Target, a phage protein from Bacillaceae: MTIIKIKEMLETLLRYEDSDIIHTFCSENHTFSLSYSKKLKNFQVKNIETGHIEHFPDEETTSLALYRIIGIVEKEVTE

Starting design, a 90-residue minibinder: NNIIYVVFLRFKGSDKKKLKAIKKDVIKPYIDEELEKELEKILEKIIKRLKDSKGDPEIEIVAFKIKENSIIIEITQKGVIIKALLEKNN

The site was a target strand, I22 to C26, with its neighboring loops and helices. The binder's first strand ran alongside it, with I4, V6, F8 and R10 making backbone hydrogen bonds to target C26, T24, I22 and S19, respectively. The binder's second helix lay against target M1, M9, T12, R15, Y16, I21 and H23. All structures and all changes in binding described here were computed, not measured.

## Variant 1: F8->R

Binder F8 paired with target I22 through the backbone. In summary, F8->R was a large predicted improvement, and it became the working design. R8 kept the pairing, and binder R10 gained a salt bridge to target D20. Positive charge may have suited the nearby acidic loop, though R8 made no new contact of its own.

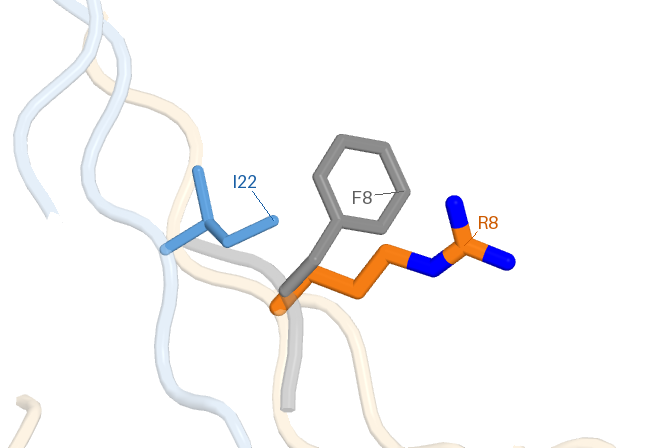
F8->R beside target I22, with the old side chain gray, the new one orange and target residues blue. Here and below, any dashes link polar atoms that lie close in one sampled model; some don't hold up in repeat predictions, and the text doesn't count them.

## Variant 2: Y30->T

Binder Y30, in the second helix, rested against target M1, M9 and H23 and hydrogen-bonded to H23. The predicted binding outlook for Y30->T was strongly negative, and Y30 stayed. The variant could not be placed reliably on the target. Threonine was probably too short to reach the tyrosine's partners.

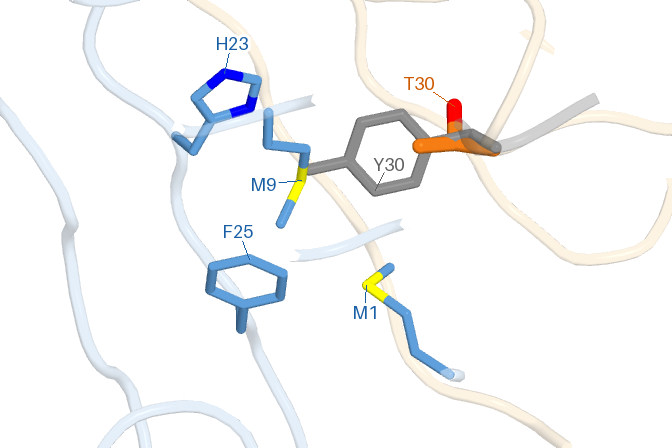
Y30->T with target M1, M9, H23 and F25.

## Variant 3: L9->I

Binder L9, in the first strand, lay against target I21. The computed change in binding for L9->I was a large decrease, so the edit was dropped. No trustworthy pose emerged. Isoleucine matches leucine in size but branches closer to the backbone, which suggested that shape mattered here.

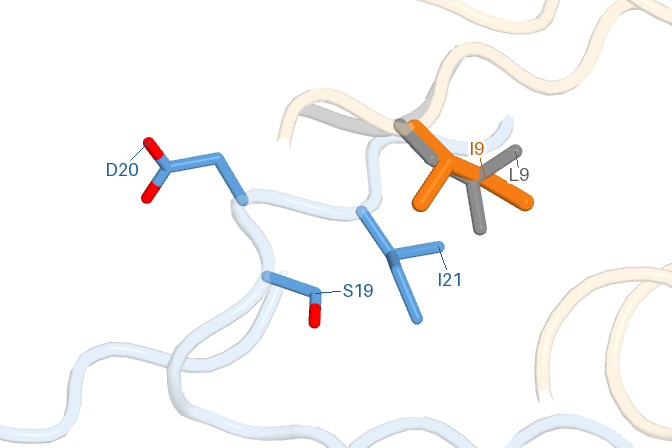
L9->I with target S19, D20 and I21.

## Variant 4: Y30->F

This edit removed the hydroxyl of binder Y30, which touched target M1, M9 and H23. Predicted binding strength seemed far lower than for the working design, which was kept. The bound arrangement was uncertain, but the hydroxyl's hydrogen bond to target H23 was the likely loss, since neither phenylalanine nor the short threonine could be expected to supply it.

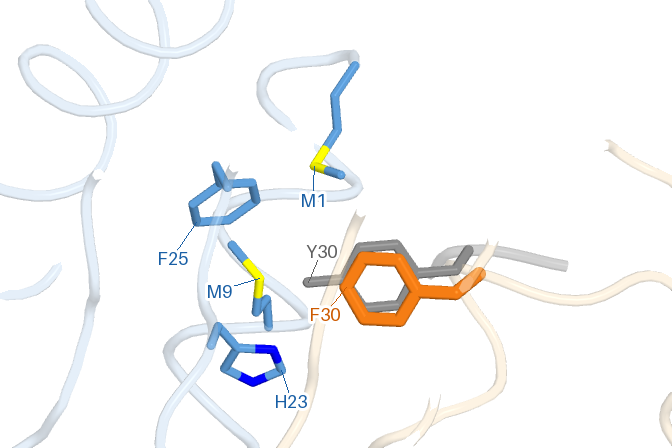
Y30->F with target M1, M9, H23 and F25.

## Variant 5: I22->K

Binder I22, in a loop, leaned on target Y16. In the I22->K variant, the binder's modelled hold was much weaker, and the edit was discarded. There was no dependable structure to inspect. A flexible, charged lysine may have been a poor substitute for a hydrophobic group beside that ring.

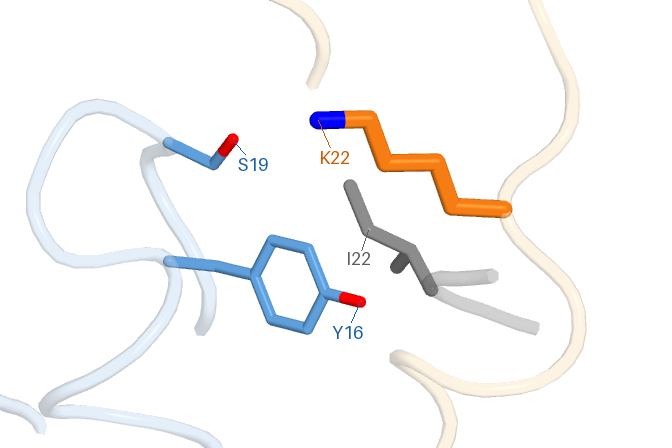
I22->K with target Y16 and S19.

## Variant 6: L9->T

A small polar residue replaced binder L9, the neighbor of target I21. Overall, L9->T was a predicted setback and was not kept. T9 still touched I21 and added a hydrogen bond to the target S19 backbone, while binder R10 lost its salt bridge to target D20. The new bond apparently did not compensate for losing leucine's hydrophobic shape.

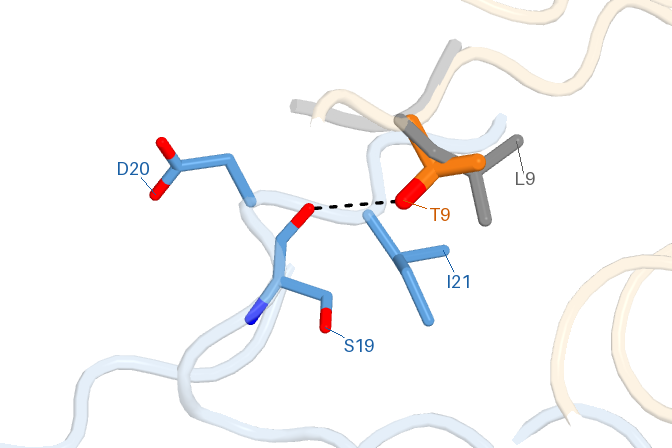
L9->T with target S19, D20 and I21.

## Variant 7: D25->W

Binder D25, in the second helix, formed a salt bridge with target R15 and both touched and hydrogen-bonded to target Y16. The computed outlook for D25->W binding was negative, so D25 remained. W25 made only a backbone hydrogen bond to target T12. Losing the carboxylate's charge pairing and hydrogen bond probably accounted for the decline.

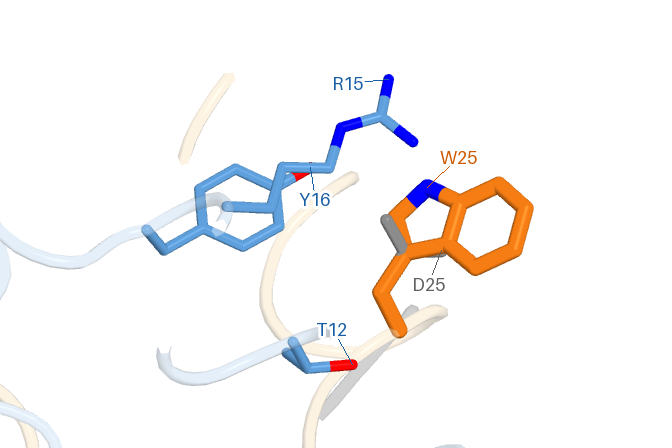
D25->W with target T12, R15 and Y16.

## Variant 8: N1->D

N1, at the binder's tip, only grazed target V77. For N1->D, the predicted change in binding was a large decrease, and the edit was set aside. The variant had no convincing placement. Repulsion from target E28 or E74 was conceivable, but the contacts did not explain the result.

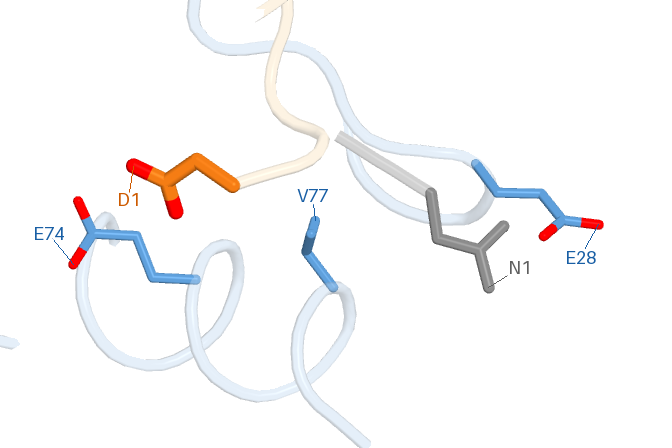
N1->D, laid onto the earlier design's pose, with target E28, E74 and V77.

## Variant 9: V6->L

Binder V6 paired with target T24 through the backbone. Predicted binding for V6->L seemed stronger than for the working design, so L6 was carried forward alongside R8. The pairing persisted, and binder I4 and Y5 gained packing against target V77 and E74, respectively. Binder I3 left target V73, and R10 lost its salt bridge to target D20. Leucine may have helped indirectly, by reseating the strand.

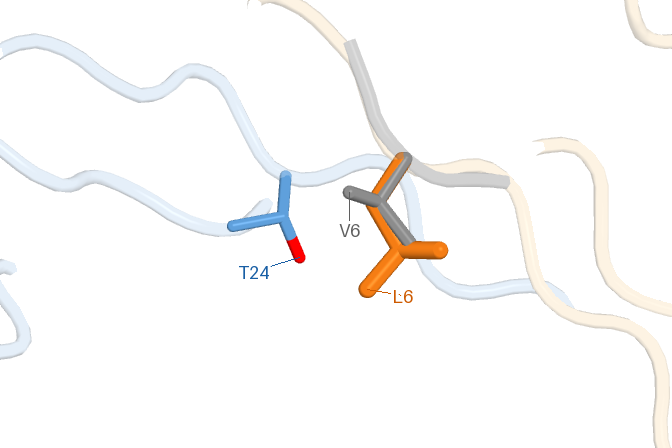
V6->L with target T24.

## Variant 10: L6->I

This edit moved the side-chain branch of binder L6, the backbone partner of target T24. With L6->I, the binder's predicted hold was weaker, and leucine stayed. The pairing survived, but packing was lost between binder I4, Y5 and Y30 and target V77, E74 and F25, respectively. Binder I3 met target V73 and E74 instead. Branching near the backbone, as in valine, may have favored a poorer seating.

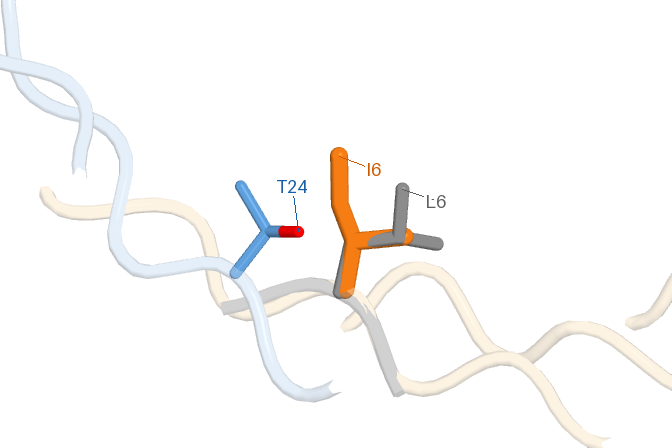
L6->I with target T24.

## Variant 11: I4->V

Binder I4 paired with the backbone of target C26 and touched target V77. I4->V amounted to a predicted setback and was dropped. V4 kept the pairing but lost V77, probably because it was shorter. Binder Y5 and Y30 also lost packing against target E74 and F25, and new contacts from binder I3 and L6 apparently did not compensate.

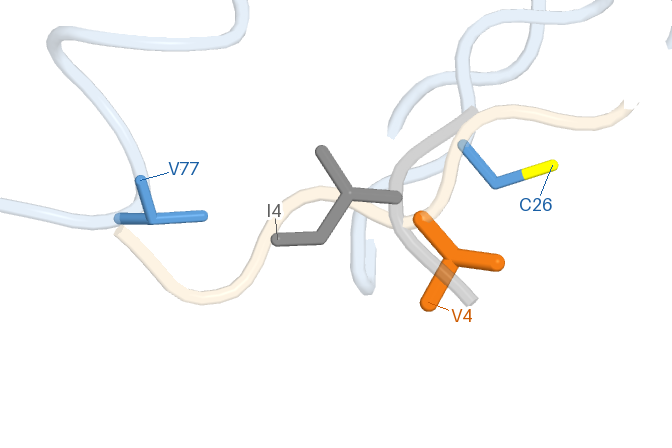
I4->V with target C26 and V77.

## Variant 12: V7->I

Binder V7, midway along the strand, sat against target H23. The modelled binding outlook for V7->I was strongly negative, so valine was retained. I7 still touched H23, and the contacts offered no explanation. The added carbon might have crowded a histidine that also met binder Y30.

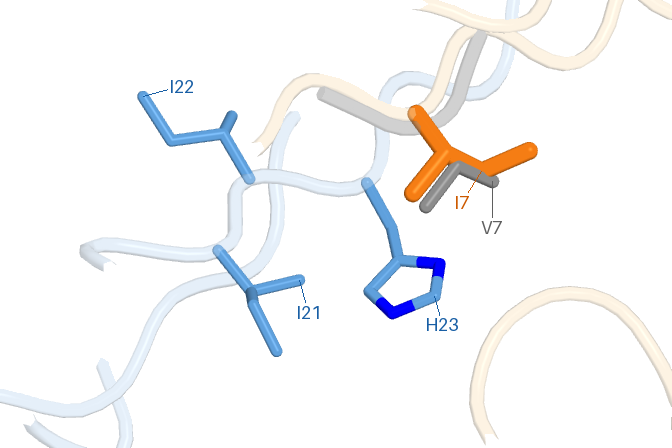
V7->I with target I21, I22 and H23.

## Variant 13: K28->R

Binder K28, in the second helix, had no consistent contact with the target. The computed binding change for K28->R was a large decrease, leaving the working design unchanged. R28 just brushed target E8. Binder I4 and Y5 lost packing against target V77 and E74, while binder I3 and L6 gained contacts. How this distant edit could shift the strand was unclear.

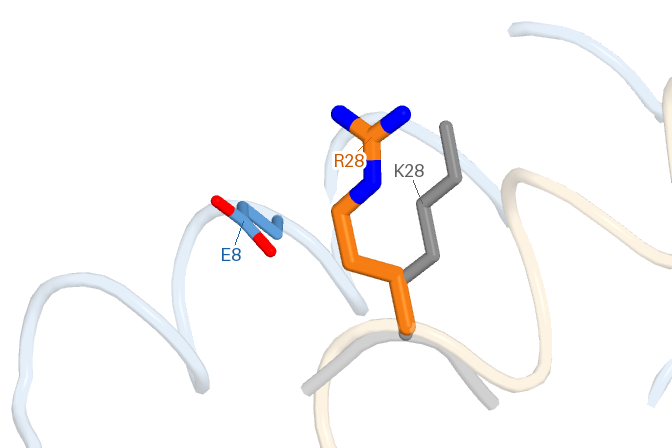
K28->R with target E8.

## Variant 14: L9->W

A large aromatic residue replaced binder L9 against target I21. Predicted binding strength seemed far below that of the working design, and L9 stayed. W9 touched target Y16, S19 and I21 and hydrogen-bonded to S19. However, binder R10 lost its backbone bond to S19, and binder I4 and Y5 lost packing against target V77 and E74. The ring probably gained its contacts at the expense of strand pairing.

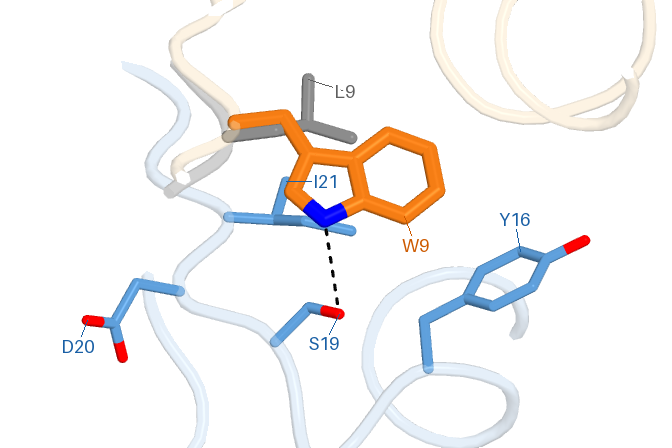
L9->W with target Y16, S19, D20 and I21.

## Variant 15: L6->F

Binder L6, paired with target T24, was exchanged for an aromatic residue. In the L6->F variant, the expected hold on the target was much weaker, and the edit was discarded. F6 kept the pairing and also pressed against T24, and binder R10 regained its salt bridge to target D20. As with isoleucine here, binder I4 and Y5 lost packing while I3 gained it, suggesting that leucine's shape best seated the strand.

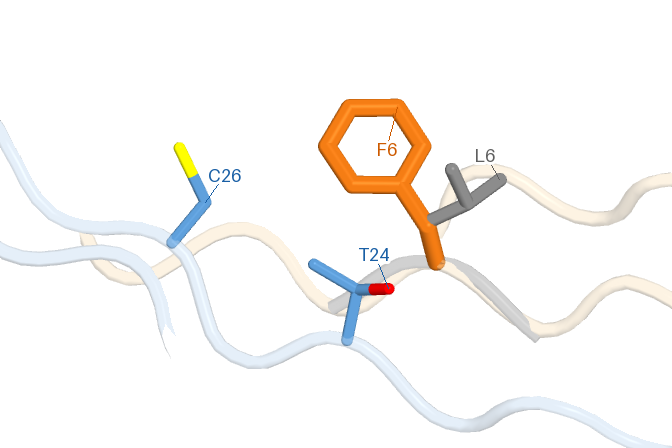
L6->F with target T24 and C26.

## Variant 16: R10->Q

Binder R10 made a backbone hydrogen bond to target S19. On balance, R10->Q was a predicted setback, and arginine was kept. Q10 preserved that bond, but binder Y5 lost its packing and hydrogen bond with target E74, and binder I3 replaced I4 against target V77. Positive charge near target D20 may have helped even without a steady salt bridge.

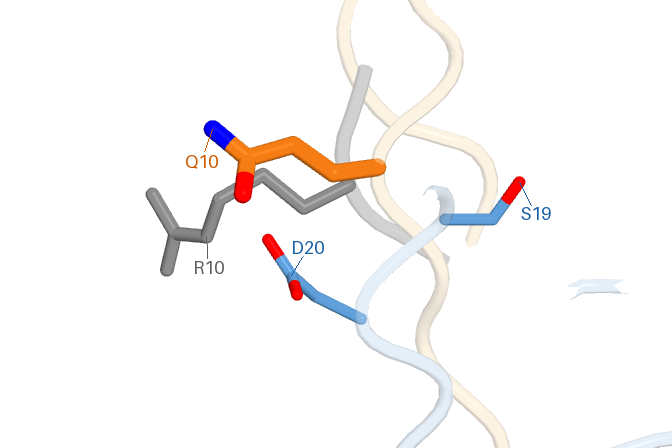
R10->Q with target S19 and D20.

## Final design

The best design was variant 9, which carried F8->R and V6->L and was predicted to bind far better than the start.

Final sequence: NNIIYLVRLRFKGSDKKKLKAIKKDVIKPYIDEELEKELEKILEKIIKRLKDSKGDPEIEIVAFKIKENSIIIEITQKGVIIKALLEKNN

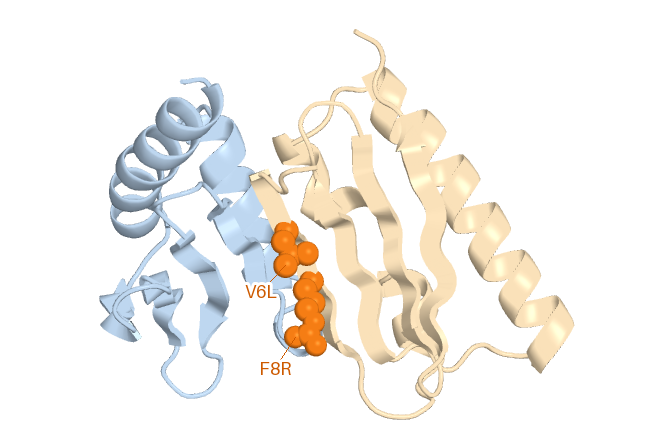
The whole final complex, with the target pale blue, the binder pale orange and the side chains that differ from the start as orange spheres.

## What this target wants

The predictions favored a binder strand whose positions 4, 6, 8 and 10 paired with the backbone of target C26, T24, I22 and S19. Side chains mattered even there: isoleucine at 4 to reach target V77, leucine at 6, and arginine at 8 and 10. Between them, binder Y5 met target F25 and E74, while valine at 7 and leucine at 9 were the preferred hydrophobic shapes against target H23 and I21.

Beyond the strand, the predictions favored hydrophobic I22 in the binder's loop, aspartate at 25 for target R15 and Y16, and tyrosine at 30, with its ring against target M1, M9 and F25 and its hydroxyl available to H23.

They disfavored branching near the backbone or aromatic bulk at binder positions 6 and 9, a larger residue at 7, and loss of the polar groups at 25 and 30. N1->D and K28->R also fared poorly, for unclear reasons. Extra contacts alone did not reliably improve predicted binding.